Q: The target is the chaperone NapD from Desulfovibrionaceae: MAIASFIIHTTRQDLAGVKASLSQRRDATILPWESPPCLVAVIERPSKELERVEREFKATPGVLSVATAYLNIEDELGGEGAK

The starting design is a nanobody: QVQLVESGGGLVQAGGSLRLSCAASGYTSSLSVMGWYRQAPGKERELVAGIILKYGIAYYADSVKGRFTISRDNAKNTVYLQMNSLKPEDTAVYYCAAQEKGSVDWDYWGQGTQVTVSS

Modelled complex:
């Protein structure tokens, strides 16, 4: 499992809609950062899935951009990647 | 219910330091995120720093990066804001906020603590 965070940029107009879309996910912890209008989404998933998750965030109506702000894959290196 | 109580505010000279504390009580196992906001007179409230309680991952406003550090003590249900190299523009009421697991909003707010930085 990897821990990743994404900074999701939107507009003041679209912030509520983006929050509503993200609230449907059970795999995300959302830190709301209303000014500037953005959100931090923290995800715990296998690292192979993170590109798909980023694409899902980018495709969310109202999202202007998504940037990776944090990535930790130590759990995958120490436990499972050795064999 | 969760209650948040801030402490550590006060008057300090520019270049000085303060440490704010926010103690959470009640059903604190329901919390996922805590953070610090500030509001100066005539300005919008702004997020200063936030921390993901499960992982200890911290986020900062650009205006405070390198000067402020948020930290947590999950055993005490407390978050701290260490404020170094304080400037007069840091003068504000500082509020603690907390989020329920599964929420996308700040669900709980403290009463605020005044920080005043004199030149």
């Amino acid at each position: 499992m990897a821990i990743a965070s994404f900074i999701i940029h939107t507009t003041r107009q679209d912030l509520a809609g983006v929050k509503a879309s993200l609230s449907q996910r059970r795999d995300a912890t959302i830190l709301p950062w209303e000014s500037p209008p953005c959100l931090v989404a923290v995800i715990e998933r296998p690292s192979k899935e993170l590109e798909r998750v980023e694409r899902e965030f980018k495709a969310t109506p109202g999202v202007l951009s998504v940037a990776t702000a944090y990535l930790n894959i130590e759990d995958e290196l120490g436990g499972e990647g050795a064999k | 219910q969760v209650q948040l109580v801030e402490s550590g505010g006060g008057l300090v000279q520019a270049g000085g330091s303060l440490r704010l504390s926010c103690a959470a009580s009640g059903y604190t196992s329901s919390l996922s995120v805590m953070g610090w906001y500030r509001q100066a007179p005539g300005k919008e409230r702004e997020l200063v720093a936030g921390i993901i309680l499960k992982y200890g991952i911290a986020y900062y406003a650009d205006s405070v990066k390198g000067r402020f550090t948020i930290s947590r003590d999950n055993a005490k249900n407390t978050v701290y804001l260490q404020m170094n190299s304080l400037k007069p523009e840091d003068t504000a009421v500082y509020y603690c906020a907390a989020q329920e697991k599964g929420s996308v909003d700040w669900d709980y707010w403290g009463q605020g603590t005044q920080v005043t930085v004199s030149s």

How does it sit on the target?

A: Mostly against strands. With each chain numbered sequentially, the binder's CDR2 covers target T29, L31, V40 and V42 and reaches E44. CDR3 meets target I30 through P32 and the helix residues K19 and S23. Every structure and outcome here reflects how a prediction model sees the interface, and none is a laboratory measurement.

Q: The first candidate is Q99M, in CDR3. The glutamine hydrogen-bonds to the backbone of target I30. What happens?

A: It ranks higher and becomes the current lead. M99 gives up that bond and rests on target P32, while binder V33 and I52 lose touch with target L31. A nonpolar chain against the proline ring may be worth more than the polar link.

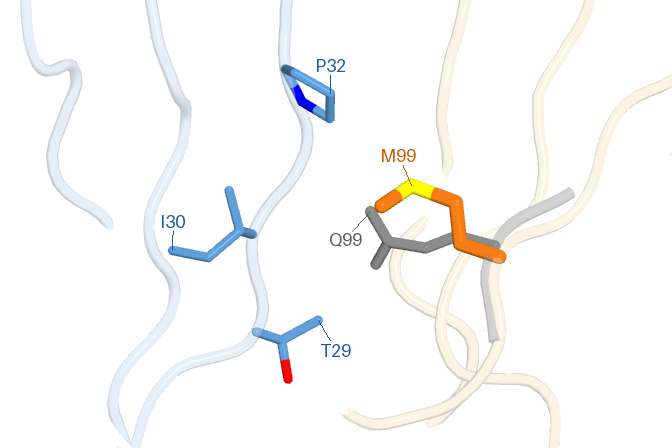
Q99M near target T29, I30 and P32, with the old side chain gray, the new one orange and target residues blue. Each close-up shows one of several predicted models, with close polar atoms joined by dashes; the discussion ignores those that don't recur across predictions.

Q: What about Y55D in CDR2? The tyrosine lies against target I3, V42 and E44, and hydrogen-bonds to E44.

A: Computed binding goes down sharply, and the binder can no longer be placed reliably. Aspartate removes the ring and probably puts one negative charge beside another.

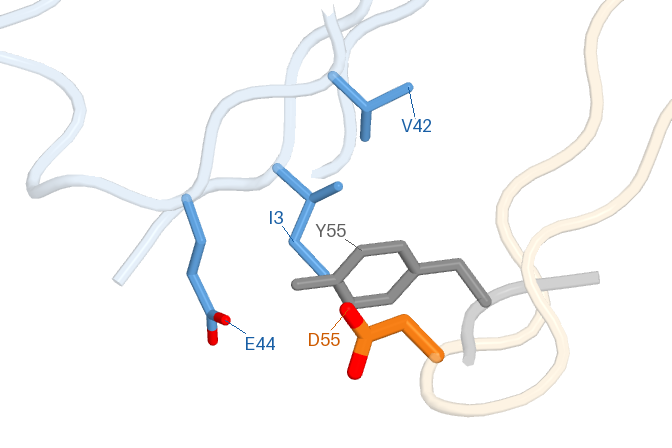
Y55D beside target I3, V42 and E44.

Q: Suppose that tyrosine takes Y55W instead, together with I57L, where the isoleucine touches target Y70?

A: The calculation favors the pair, and both join the current lead. W55 keeps the tyrosine's partners without the hydrogen bond, L57 reaches target V42 as well as Y70, and binder V33 regains target L31. Fuller nonpolar coverage is a plausible reason, though neither substitution can be credited alone.

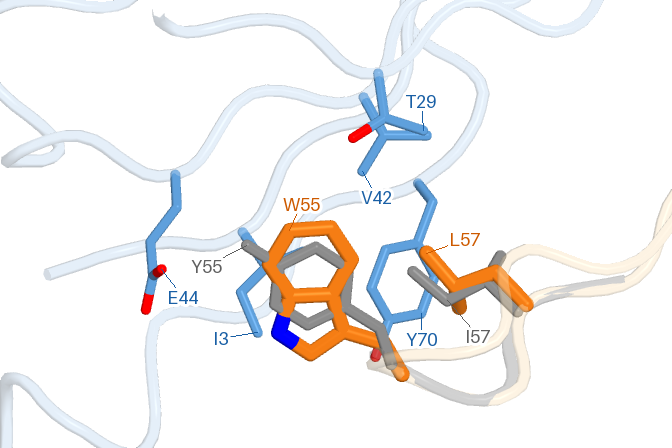
Y55W and I57L with target I3, T29, V42, E44 and Y70.

Q: Also in CDR2, how do L57F and Y59W fare? L57 meets target V42 and Y70, while Y59 hydrogen-bonds to target S5 and covers L31, W33 and V40.

A: That candidate ranks far lower, with no dependable binding arrangement. Two enlarged side chains may crowd the strands, or just one may be responsible.

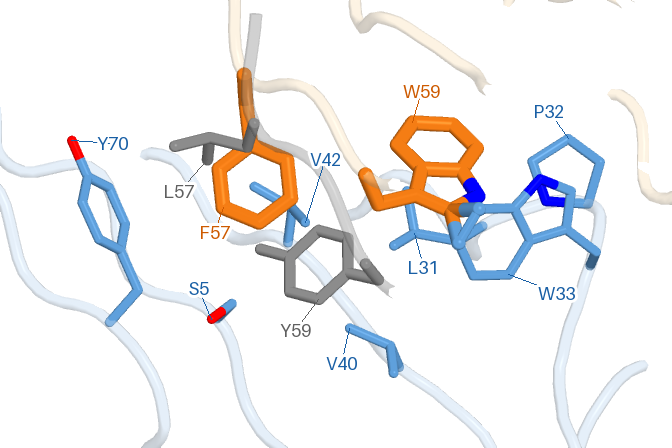
L57F and Y59W among target S5, L31, W33, V40, V42 and Y70.

Q: In CDR1, S32 only grazes target T29. What does S32L do?

A: Predicted affinity decreases steeply, and the binder's placement becomes uncertain. So faint a contact doesn't explain this, although leucine may lack room or disturb the loop.

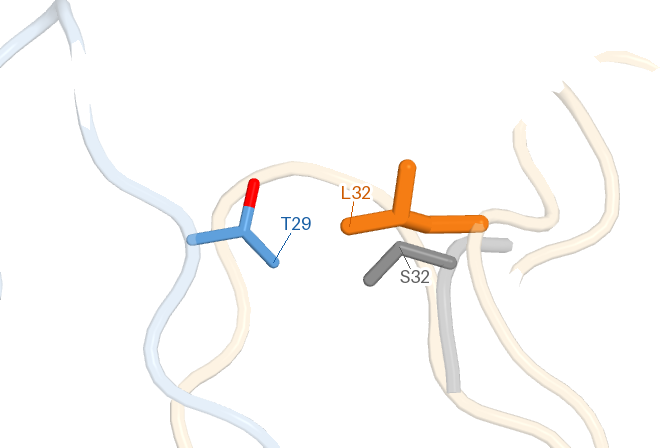
S32L next to target T29.

Q: K54, in CDR2, forms a salt bridge with target E44. And with K54R?

A: The ranking is about the same, so the current lead keeps lysine. Arginine makes the same bridge, suggesting that either positive group serves.

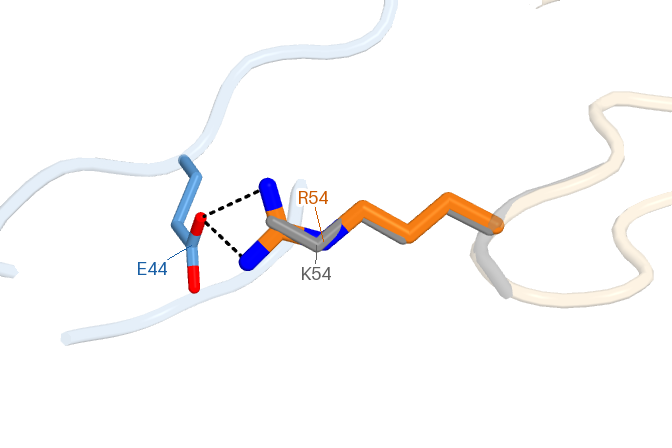
K54R facing target E44.

Q: What if Y59M alone replaces the tyrosine that links to target S5 and covers L31, W33 and V40?

A: It is strongly disfavored by the calculation. Of those partners, methionine retains only V40. It may fit this surface poorly, though the lost contacts need not be the cause.

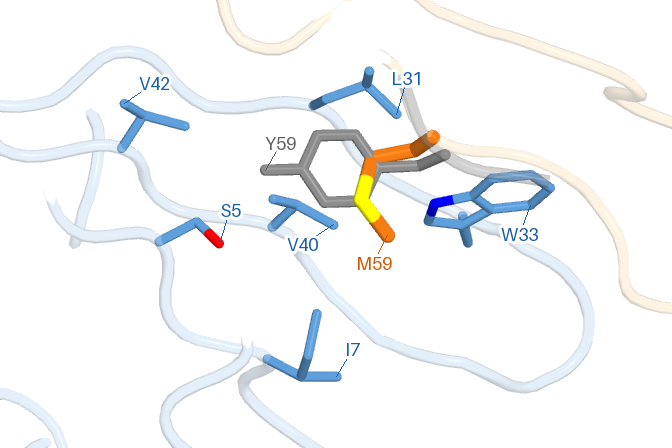
Y59M with target S5, I7, L31, W33, V40 and V42.

Q: Another candidate combines L57I and V104D. L57 touches target V42 and Y70, and V104, in CDR3, sits among target K19, S23 and I30. The result?

A: Computed binding goes down a long way. I57 keeps only target Y70. D104 touches target K19 and makes a backbone hydrogen bond with it, but leaves S23 and I30. A charge may be costly in that partly nonpolar spot, but the two effects aren't separated.

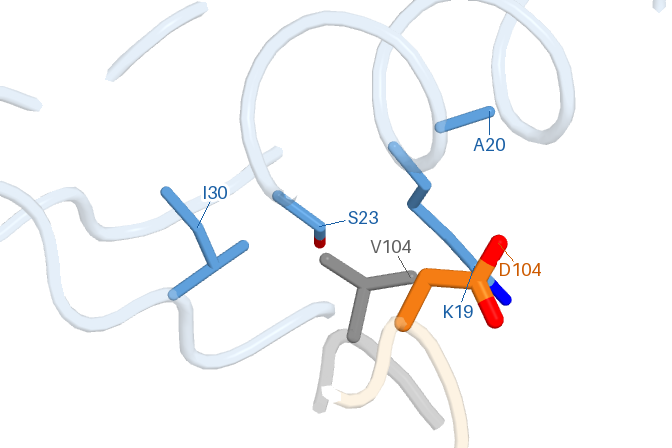
V104D near target K19, A20, S23 and I30.

Q: I52, in CDR2, now contacts target T29, L31 and V42. How does I52F compare?

A: Predicted affinity increases, and F52 enters the current lead. The ring keeps those partners and adds target I30 and V40, while binder W55 gains target T29. Phenylalanine seems to fill a hydrophobic space that isoleucine leaves partly empty.

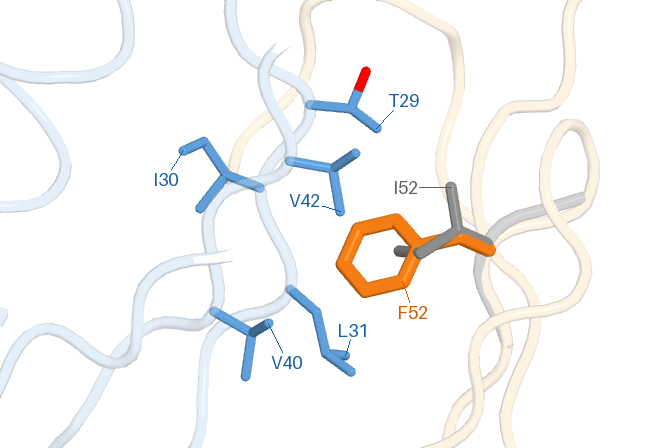
I52F against target T29, I30, L31, V40 and V42.

Q: What about F52I with W55Y? F52 spans that patch, and W55 meets target I3, T29, V42 and E44.

A: Restoring both original residues ranks lower. I52 reaches just target T29 and V42, and Y55 recovers its hydrogen bond to target E44 but loses T29. The bond apparently doesn't compensate for the reduced coverage.

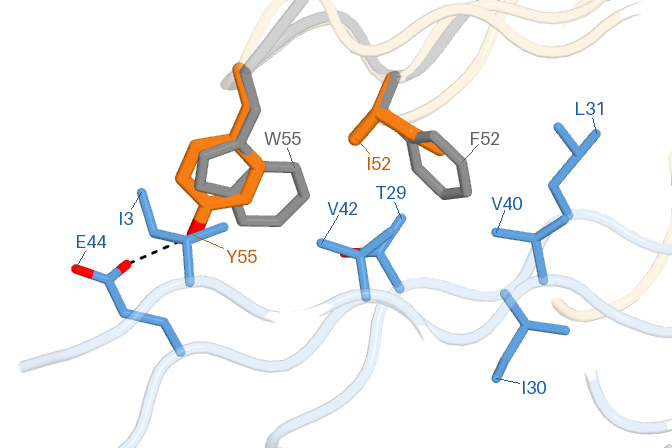
F52I and W55Y with target I3, T29, I30, L31, V40, V42 and E44.

Q: And F52Y, which adds a hydroxyl to the ring lying over target T29, I30, L31, V40 and V42?

A: The calculation disfavors it heavily. Y52 hydrogen-bonds to target E44 and keeps only T29 and V42 from that patch. The binder shifts, and its framework Y37 loses a hydrogen bond to target E34. The hydroxyl probably cannot settle among nonpolar groups and draws the ring toward a polar partner.

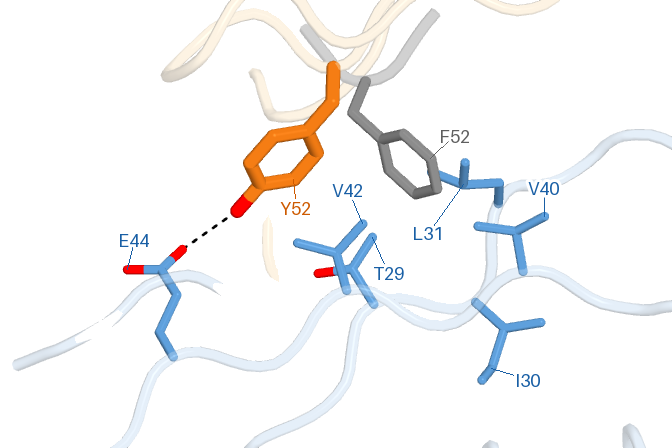
F52Y among target T29, I30, L31, V40, V42 and E44.

Q: Y59 now touches target I7 as well as S5, L31, W33 and V40. What does Y59W do by itself?

A: It ranks much lower. Tryptophan meets target L31, W33 and V42, the binder moves, and binder Y37 again parts from target E34. The wider rigid ring may not fit without displacing its neighbors.

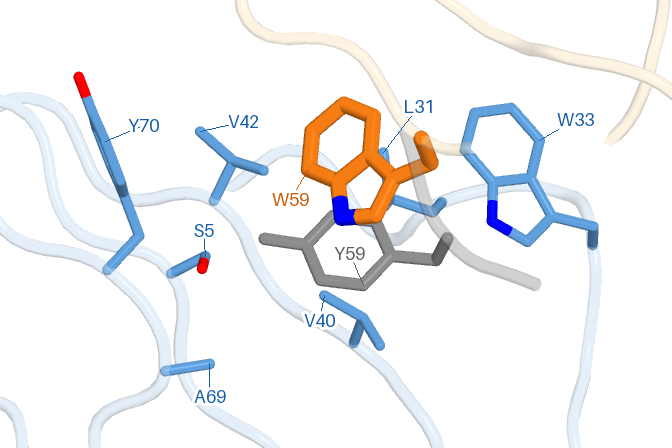
Y59W near target S5, L31, W33, V40 and V42.

Q: S103, in CDR3, brushes target I30. Does S103T matter?

A: Computed binding holds about level, and serine stays. Threonine finds no lasting contact, and binder Y59 loses target L31. Position 103 appears to contribute little.

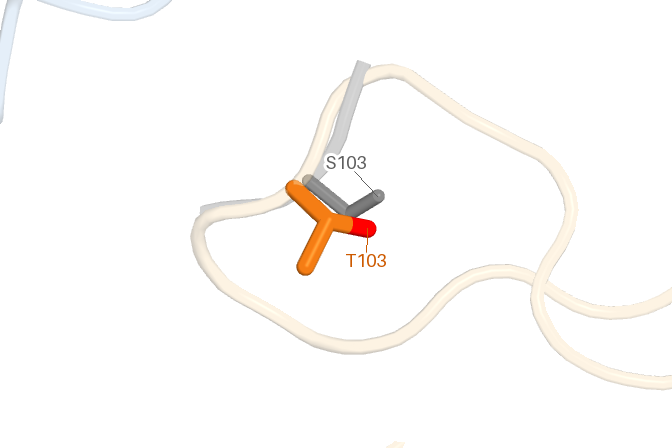
S103T, with no target residue close enough to draw.

Q: How about Y59E with M99A? Y59 has its partners from target S5 to V40, and M99 rests on target P32.

A: Predicted affinity decreases. E59 holds only target W33 and V40, and A99 has no stable partner. Binder Y37 leaves target E34 and, like binder W106, hydrogen-bonds to the backbone of target P32. Reduced nonpolar contact at either substituted position could account for the drop.

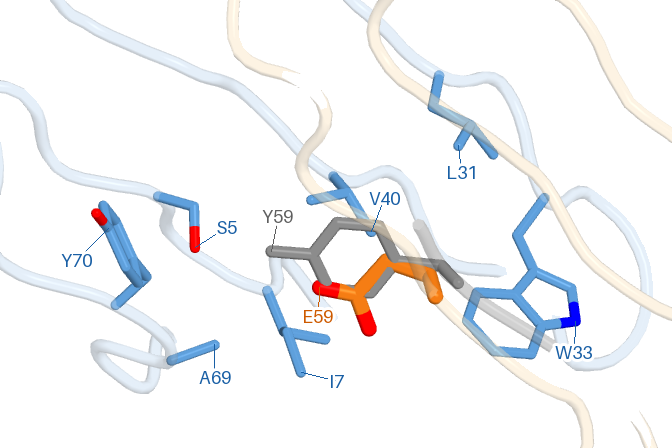
Y59E with target S5, I7, L31, W33 and V40.

Q: What happens with S32G, at the serine that skims target T29?

A: The calculation has no real preference, so the current lead stands. Glycine skims the same residue, which suggests the serine side chain is dispensable even though leucine's bulk is poorly tolerated.

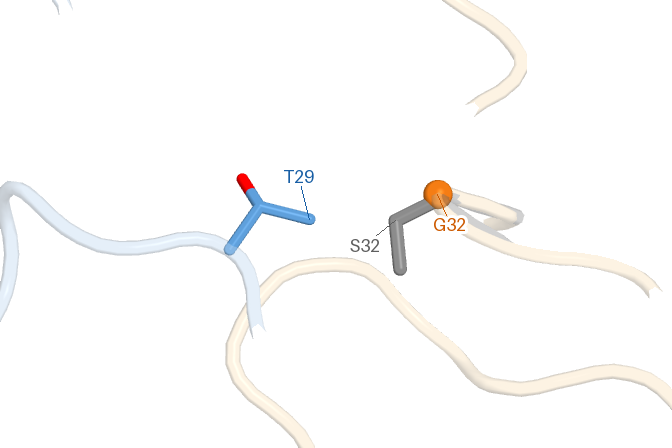
S32G beside target T29.

Q: And K54R together with S103R? K54 bridges to target E44, and S103 lightly meets target I30.

A: This candidate roughly ties and isn't carried forward. R54 keeps the bridge, R103 stays at the fringe of target I30, and binder W55 loses target E44. Retained charge at one site and a peripheral location at the other likely explain the tie.

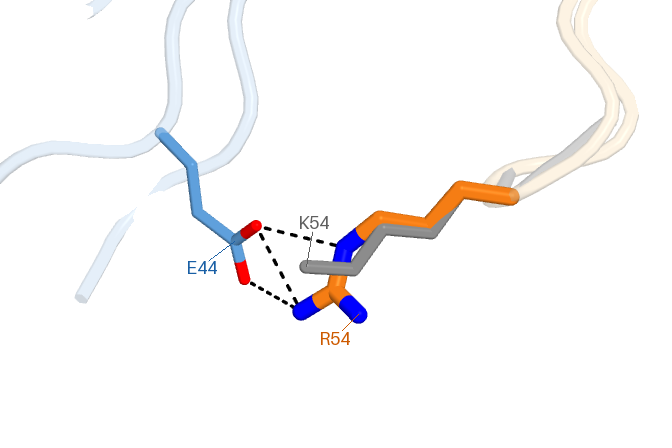
K54R alongside target E44.

Q: What of F52I with V104Y? F52 covers the patch around target L31, and V104 contacts target K19, S23 and I30.

A: Computed binding goes down substantially. I52 keeps only target T29 and V42, Y104 misses target I30, and binder V33 and W55 lose target L31 and T29, respectively. Isoleucine already ranks below phenylalanine, but so large a fall suggests that tyrosine also fits poorly at 104.

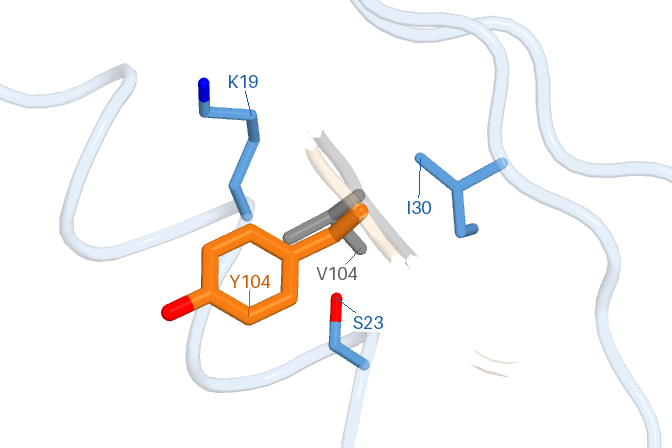
V104Y near target K19, S23 and I30.

Q: V33, in CDR1, touches target L31, and D105, in CDR3, forms a salt bridge with target K19. How do V33W and D105T fare?

A: Together they rank far lower. The new tryptophan spreads over target T29, I30, L31, V40 and V42 and hydrogen-bonds to the I30 backbone, while binder F52 loses target L31 and V40. T105 hardly reaches target K19. Competition between the rings, the missing salt bridge, or both could be responsible.

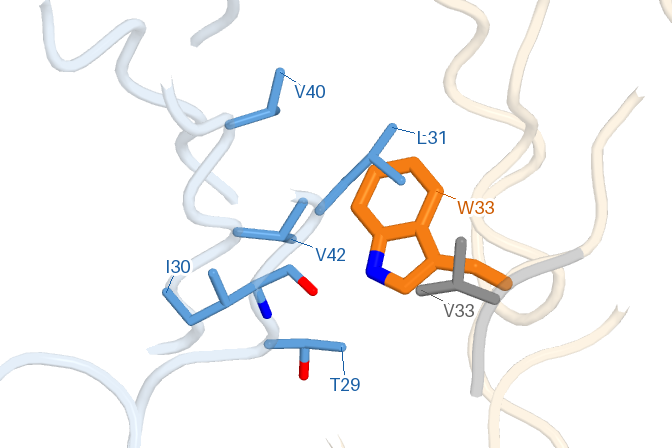
V33W against target T29, I30, L31, V40 and V42.

Q: What does Y59R do, replacing the tyrosine that bonds to target S5 and lies on I7, L31, W33 and V40?

A: Predicted affinity is essentially unchanged, and tyrosine stays. Arginine touches only target W33, and binder Y37 loses some contact with target E34. The contacts don't explain why arginine is tolerated when methionine isn't, but the bond to target S5 appears not to be essential.

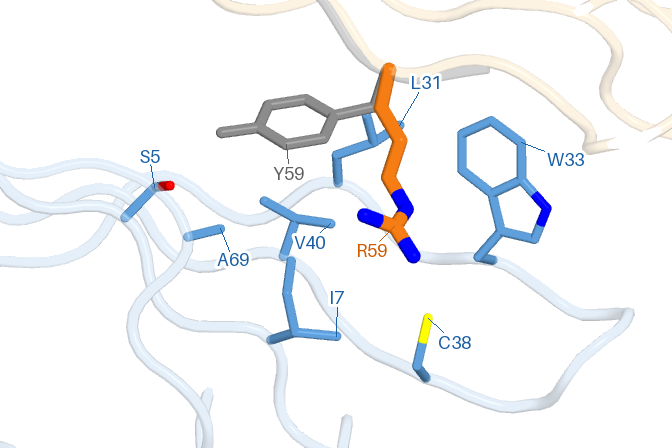
Y59R among target S5, I7, L31, W33 and V40.

Q: Which design comes out best overall?

A: The one carrying I52F, Y55W, I57L and Q99M, which ranks far higher than the start and has a confidently predicted interface: QVQLVESGGGLVQAGGSLRLSCAASGYTSSLSVMGWYRQAPGKERELVAGIFLKWGLAYYADSVKGRFTISRDNAKNTVYLQMNSLKPEDTAVYYCAAMEKGSVDWDYWGQGTQVTVSS

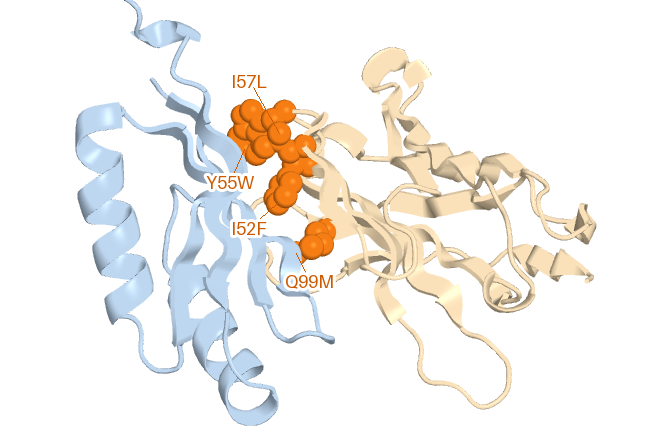
The final complex, with the target pale blue, the binder pale orange and side chains that differ from the start as orange spheres.

Q: So what does this target want from a binder?

A: The predictions favor closely fitted nonpolar coverage of its strands, chiefly from CDR2. That means phenylalanine at binder position 52, over target L31, V40 and V42, with binder W55 and L57 alongside, favored as a pair. Methionine at 99 suits target P32. Position 59 is selective, with only arginine matching tyrosine among the residues tried.

Around that core, the favored design keeps a positive residue at 54 for target E44, compact V104 against the target helix, and D105 opposite target K19, although those last two are only ever changed in combination. Position 103 is tolerant.

The predictions disfavor a ring hydroxyl at 52, aspartate at 55, leucine at 32, and tryptophan or methionine at 59. Less certainly, they disfavor bulk at binder 33 and aspartate or tyrosine at 104. Extra size seems to help where it extends coverage without displacing a neighbor, and a new hydrogen bond is no guarantee of better computed binding.